Designing a minibinder against a bacterial DUF721 domain-containing protein

This site asks a binder to cover greasy helical surface without stranding the polar groups mixed into it. The target, a bacterial DUF721 domain-containing protein, presents Leu4, Ile8, Leu11, Leu12, Leu17, Val21 and Val28 alongside Asn5, Asn24 and Thr25, with Glu48 on a nearby strand. All structures and binding effects described here come from computation, not from laboratory measurement.

Target sequence: MEKLNQSIKTLLNNHGLEKGVQQNTAVVVWDAVVGEKVSQNTKPISVEHGVITVSVSNPTWRQELLFKQQDIIKQLNNKLGKNTIKEIRFI

Starting binder sequence: SNSEEEAKVRSLLRALEKMAERYKKRGNEELYYLFAAIKNALERAKERGDDDKLEKLIKAISKIKKALQ

Co-folded model of the target and the binder:
């Protein structure tokens, strides 16, 4: 299993795709990072240039997430690799 | 042309979804996240019209699909 994961990552790197795919992992892991309650009120949309765009359904949650933004970025990067996500854009 | 490319992309997206779901059911979160991230990247490249990245993704995913057969 680890060999398959590494083989795929190596193949992506050979095509110049590894960084972009790594950034898109942020969308997939969002729920695990922010927890169930937040994930039910948010929807990650995309990642471009290290900025993850997240739709937030509730103004109260938007304010809470803005306060926690740096902690969330840190947790995302702990899962993704250092310096993968630079900013969260809430819309 | 565009019709063949769209059909190819649609086929690859479907394959990536099946691979991601397979590993999710097996409890392999790492491979689940990897295949899902590749699927998202392909969707974004197609949506943005990034032909260079789209071509690279199609080639890489086709090799992955072939290797897993």
């Amino acid at each position: 299993m680890e060999k398959l994961n590494q083989s795929i990552k190596t193949l992506l790197n050979n095509h110049g795709l590894e960084k972009g795919v790594q950034q898109n992992t942020a969308v997939v892991v969002w729920d695990a990072v922010v927890g169930e309650k937040v994930s039910q009120n948010t929807k990650p949309i995309s990642v471009e240039h290290g900025v993850i765009t997240v739709s937030v359904s509730n103004p109260t949650w938007r304010q809470e997430l803005l306060f926690k933004q740096q902690d969330i970025i840190k947790q995302l990067n702990n899962k993704l690799g250092k310096n993968t996500i630079k900013e969260i854009r809430f819309i | 042309s565009n019709s063949e490319e769209e059909a190819k992309v649609r086929s690859l997206l479907r394959a990536l979804e099946k691979m991601a779901e397979r590993y999710k059911k097996r409890g392999n979160e790492e491979l689940y996240y990897l295949f899902a991230a590749i699927k998202n990247a392909l969707e974004r490249a197609k949506e943005r019209g990034d032909d260079d990245k789209l071509e690279k993704l199609i080639k890489a995913i086709s090799k992955i699909k072939k290797a897993l057969q």

The binder has 69 residues and meets the target mainly through its second and third helices. Each variant is built on, and compared with, the template, meaning the best design so far.

With L34Q, I38V, N40E and R44I together, predicted affinity is far lower than the starting template's. Binder Gln34 gains a hydrogen bond to the target's Asn5 but puts an amide against the target's hydrophobic Ile8, and the shorter Val38 no longer reaches target Leu12. Binder Glu40 shifts from the target's Asn24 to its Val27, while Ile44 loses the arginine's hydrogen bond to the backbone of target Ile45. Poorer hydrophobic packing is a plausible cause, though no one edit can be blamed.

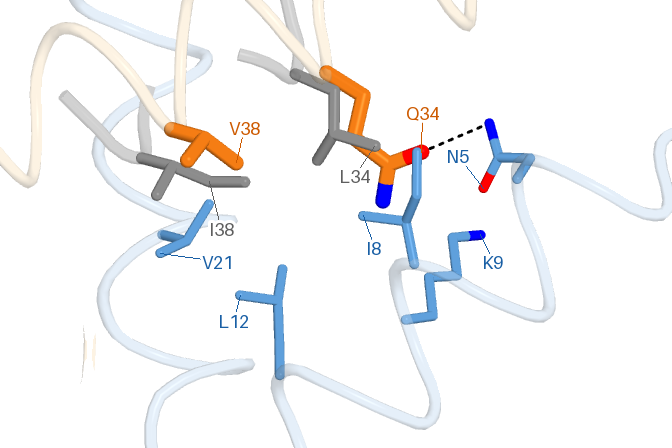
L34Q and I38V beside target Asn5, Ile8, Leu12 and Val21, with old side chains in gray, new ones in orange and target residues in blue. Throughout, dashed lines are the polar contacts of just the one model drawn; the text follows the consensus of the predictions, so the two can differ.

According to the prediction, A41M and K63I make the binder better at holding the target. The binder's Ala41 only grazes target Val21 and Asn24, whereas methionine lies against both and against Gly20, where the lack of a side chain leaves room. Binder Ile63 gives up the lysine's contact with target His15 but stays on Leu11, a natural partner for a nonpolar residue. Either edit may supply the gain, and both enter the template.

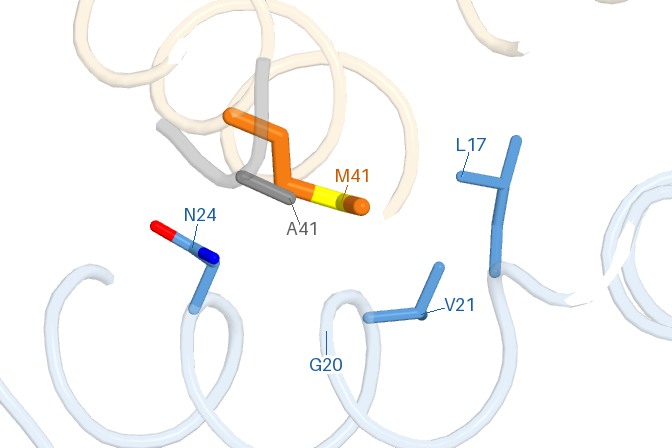
A41M among target Leu17, Gly20, Val21 and Asn24.

The binder with M41Q is predicted to underperform the template. Glutamine touches the same three target residues and even adds a hydrogen bond to the backbone of Gly20. Partly burying an amide means stripping water from it, however, and one hydrogen bond probably does not repay that cost. Met41 stays.

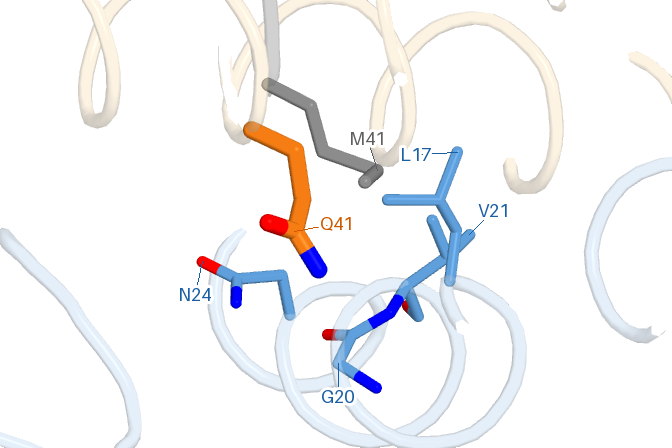
M41Q among target Leu17, Gly20, Val21 and Asn24.

Computed affinity after N40F stands above that of the template. The binder trades a hydrogen bond to the target's Asn24 for a ring that rests on both Asn24 and Val27. Covering this partly nonpolar surface appears to be worth more than the lost bond, and Phe40 joins the template.

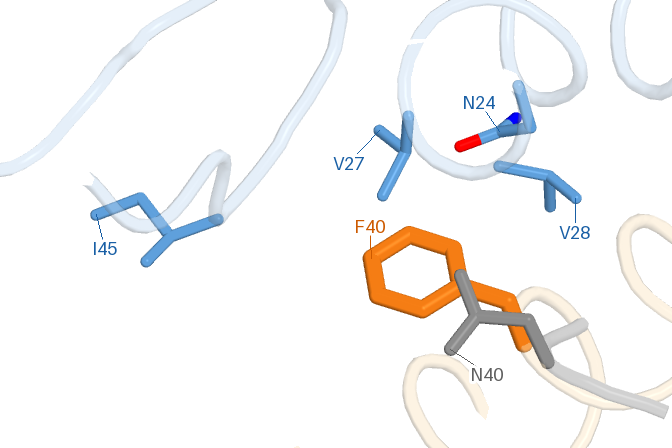
N40F near target Asn24, Val27, Val28 and Ile45.

The affinity of the K56R and A67I variant is estimated to be close to the template's. Binder Arg56 leans on the target's Leu17 as the lysine does, and Ile67 only brushes the target's Leu4. Little changes at the interface, and neither edit is kept.

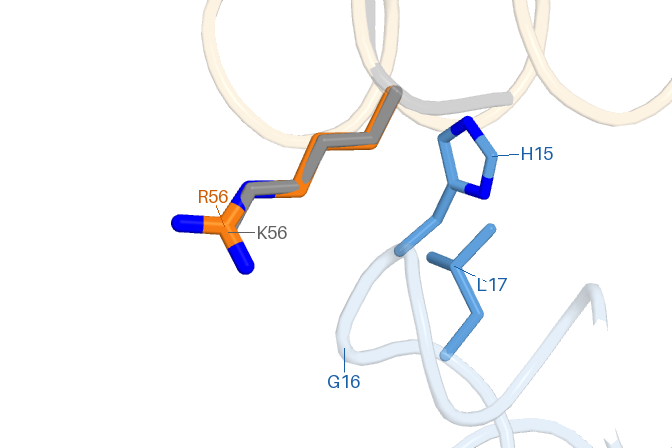
K56R beside target His15, Gly16 and Leu17.

The A37Y variant, modelled in complex with the target, is seemingly a far weaker binder. The binder's Ala37 sits against target Thr25, while tyrosine instead touches Val21, Asn24 and Val28. Its neighbours pay for this: binder Phe40 loses target Asn24, and Met41 loses target Gly20 and Val21. The ring is probably too large for the space and wedges the helices apart.

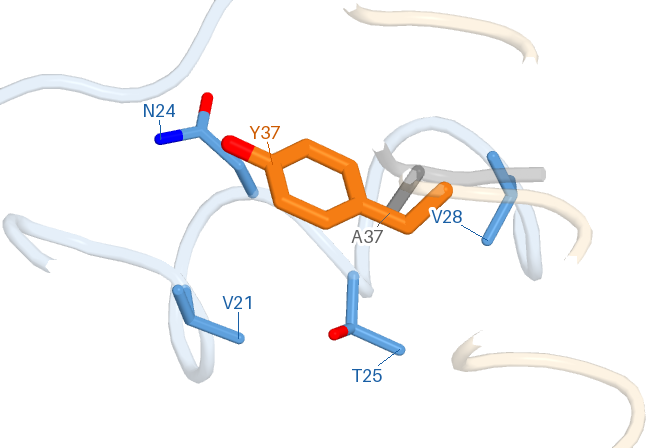
A37Y among target Val21, Asn24, Thr25 and Val28.

Combining A36L, A37F, R48T and L57K gives a much lower predicted affinity. No reliable bound arrangement emerges, so there are no new contacts to read. In the template, these four binder positions meet the target's Val28, Thr25, Glu48 and Leu17, respectively. Another ring at 37 is a reasonable suspect, but so are the added bulk at 36 and the charge at 57.

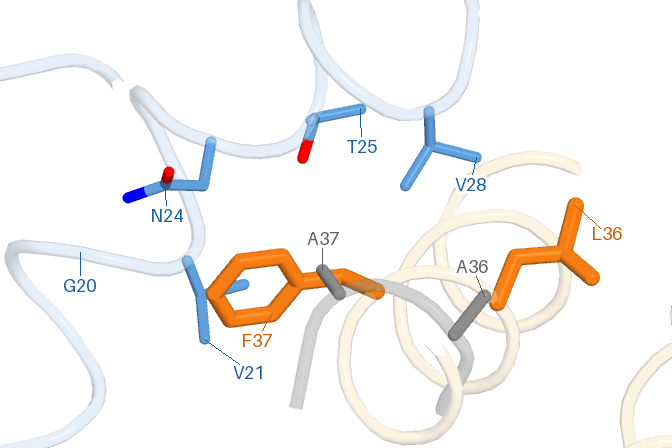
A37F and A36L with target Gly20, Val21, Asn24, Thr25 and Val28.

E30D and R48V leave the binder about as good at holding the target, according to the prediction. The binder's Glu30 hydrogen-bonds to target Asn5 and forms a salt bridge with target Lys9, whereas the shorter aspartate scarcely reaches Asn5. Binder Val48 gives up the salt bridge to target Glu48. These polar links seem to add little, perhaps because water competes for them. The template is unchanged.

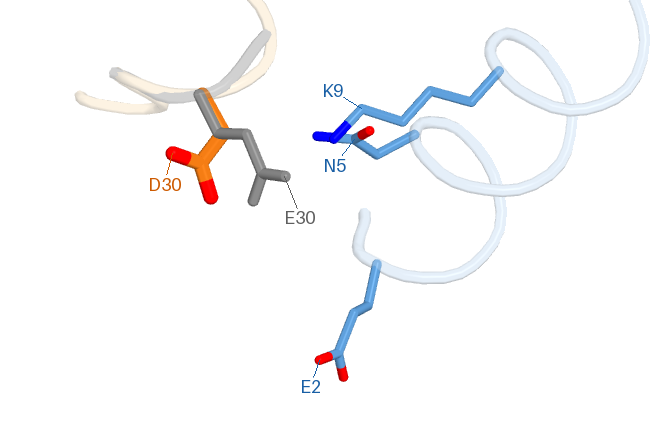
E30D near target Glu2, Asn5 and Lys9.

The binder with E30M and F35A is expected to fall far short of the template. Binder Met30 replaces the glutamate's polar links with packing on target Asn5 and Ile8. Binder Ala35 cannot reach Ile8 as the phenylalanine does, and Leu31 comes away from target Leu4 and Asn5. Since the preceding variant tolerates losing those polar links, disturbed packing in this region is the likelier explanation.

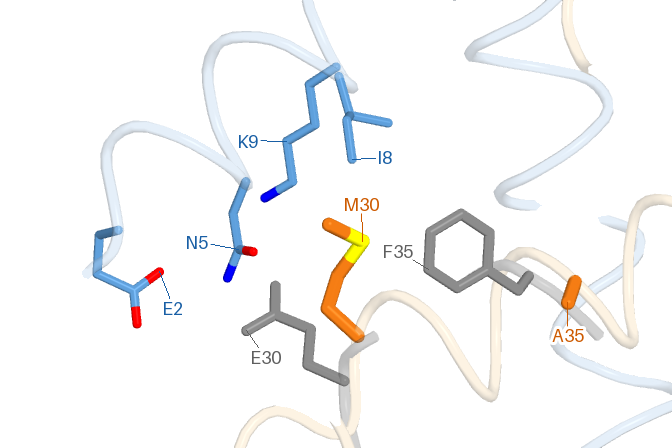
E30M and F35A near target Glu2, Asn5, Ile8 and Lys9.

Predicted affinity after R44K and L57I stands about level with the template's. Binder Lys44 makes a hydrogen bond to the backbone of target Ile45, which the template's arginine only skims, and Ile57 keeps the leucine's contact with target Leu17. The binder's Phe35 also slips off target Ile8 with no net penalty, so that contact alone may not explain the F35A variant. Neither edit is adopted.

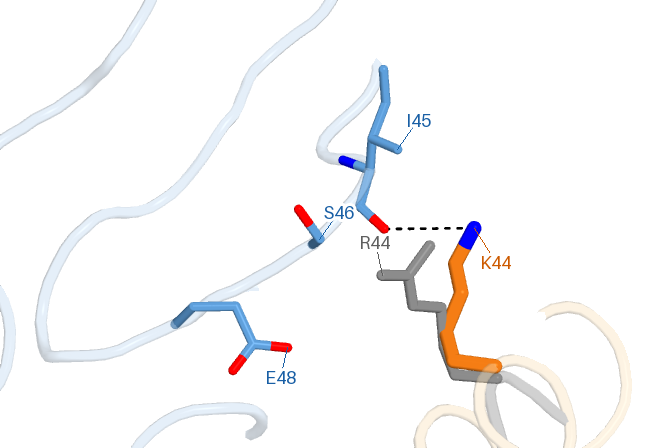
R44K beside target Ile45, Ser46 and Glu48.

With N28V, I38D, R44H and K53F, affinity is estimated to be lower than the template's. Binder Val28 and Phe53 settle onto target Met1 and Leu17, respectively, while His44 finds no lasting partner. At binder position 38, an isoleucine resting on target Leu12 becomes a carboxylate that hardly touches it. A charge in such greasy surroundings could outweigh the added packing.

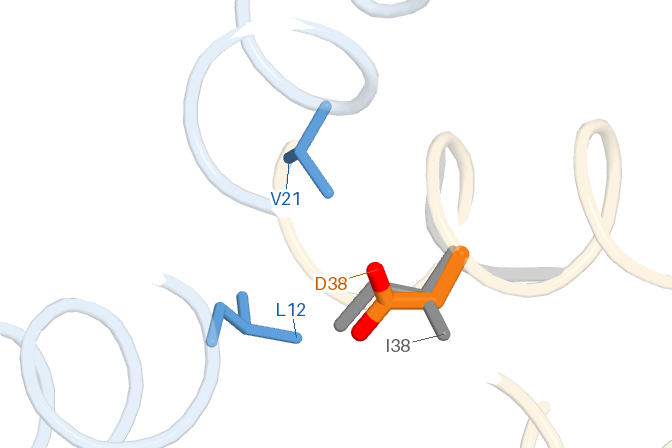
I38D near target Leu12 and Val21.

The variant carrying E29L, L31A, R48W and L57P is modelled as a far weaker binder. Binder Ala31 loses the target's Leu4 and Asn5, and Pro57 loses its Leu17. Binder Leu29 and Trp48 forfeit salt bridges to target Lys79 and Glu48. Proline also tends to break helices, so damage to the binder's third helix may compound the lost contacts.

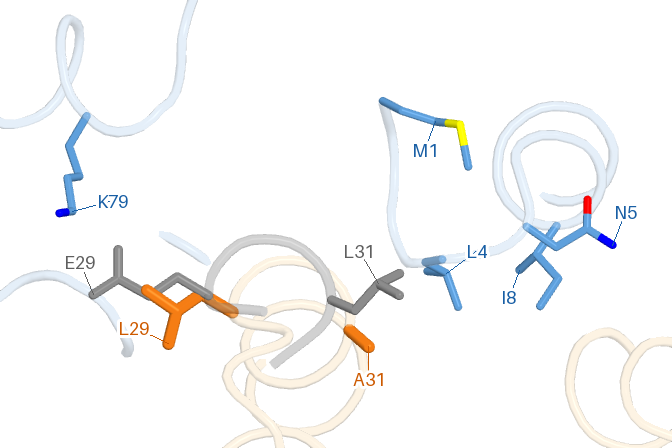
L31A and E29L with target Met1, Leu4, Asn5, Ile8 and Lys79.

With L34I, F40L, K56S and I64M, predicted affinity is about the same as the template's. Binder Ile34 keeps target Ile8 and adds Val21, and Met64 keeps target Leu11 and adds Ile8. Binder Leu40 retains only target Val27, while Ser56 largely withdraws from target Leu17. The swaps among nonpolar residues seem tolerated, although gains and losses could be cancelling. None is carried forward.

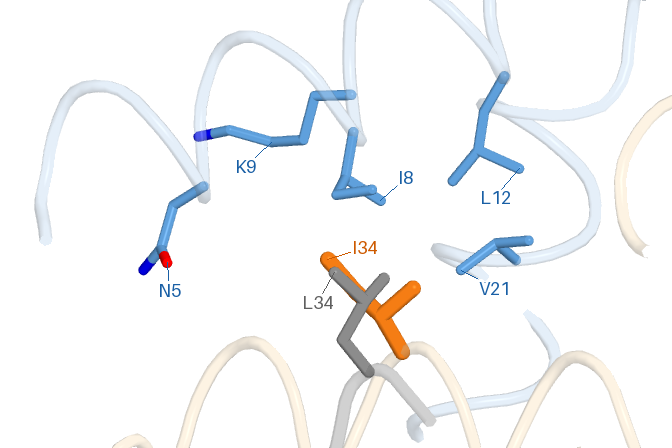
L34I among target Asn5, Ile8, Lys9, Leu12 and Val21.

According to the prediction, A37I and L68F make the binder much worse at holding the target. Binder Ile37 touches target Val21, Asn24, Thr25 and Val28, far more than alanine does, and Phe68 stays on target Leu4. Elsewhere, the binder's Tyr23 loses target Leu4, and its Glu29 and Tyr33 lose target Lys79. Crowding at either edited position could be shifting the binder, so extra contacts need not mean a better fit.

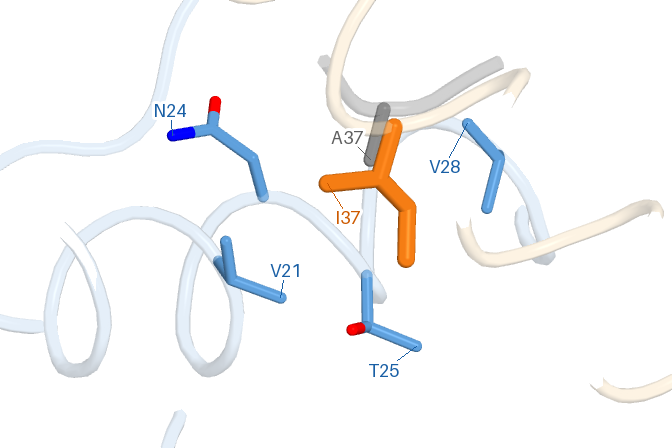
A37I among target Val21, Asn24, Thr25 and Val28.

The binder with E29A, Y33L, A37R and F40W is predicted to trail the template by a wide margin. Binder Arg37 and Trp40 both leave their former partners for target Val28, while Leu33 moves from target Val28, Val29 and Lys79 to Thr25. Binder Ala29 loses the salt bridge to target Lys79. The helix appears to sit differently, perhaps to accommodate the long arginine and the larger ring.

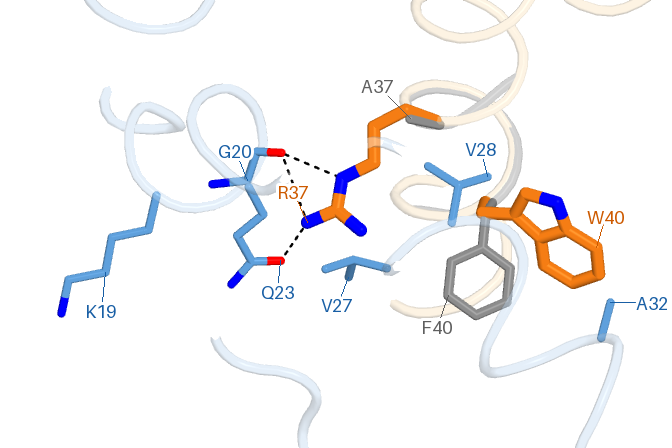
A37R and F40W near target Gly20, Gln23, Val27 and Val28, with the old binder laid onto the new pose.

Computed affinity after Y33I, A37T, R48K and K53M stands above the template's. Binder Ile33 keeps target Val28 and Val29 while releasing Lys79, and Lys48 preserves the salt bridge to target Glu48. Binder Met53 packs against target Leu17, which the lysine only grazes. Binder Thr37 keeps target Thr25 and adds Val21 and Asn24. Smaller than isoleucine and partly polar, threonine may fill this mixed space without crowding it, though its own contribution is not isolated. All four edits are kept.

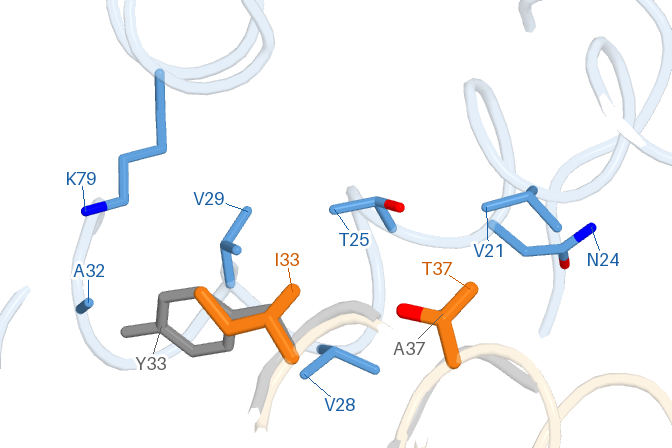
Y33I and A37T with target Val21, Asn24, Thr25, Val28, Val29 and Lys79.

That variant is the best design overall, carrying Y33I, A37T, N40F, A41M, R48K, K53M and K63I. It is predicted to bind far better than the starting design, through a confidently modelled interface.

Final binder sequence: SNSEEEAKVRSLLRALEKMAERYKKRGNEELYILFATIKFMLERAKEKGDDDMLEKLIKAISIIKKALQ

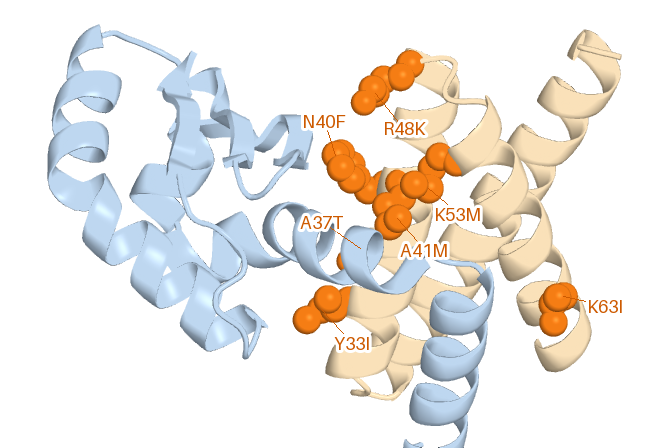
The final complex, with the target in pale blue, the binder in pale orange and side chains that differ from the start as orange spheres.

For this target, the predictions favor well-fitted nonpolar coverage. On the binder's second helix, that means hydrophobic residues at 31, 34, 35 and 38 against the target's Leu4, Ile8 and Leu12, and at 33 against its Val28 and Val29. The clearest single-edit evidence supports methionine over glutamine at binder position 41, above target Gly20 and Val21, and phenylalanine over asparagine at 40, beside target Asn24 and Val27. On the third helix, the best design sets nonpolar residues at 53 and 57 against target Leu17, at 63 and 64 against Leu11, and at 68 against Leu4.

The predictions also favor a small residue, alanine or threonine, at binder position 37, since every variant with something larger there fares far worse. The polar contacts from binder positions 30, 44 and 48 appear more negotiable. The modelled outcomes argue against trimming the hydrophobic side chains to alanine, putting charges or amides into the greasy patches, placing proline within a helix, and giving up good packing for one more hydrogen bond.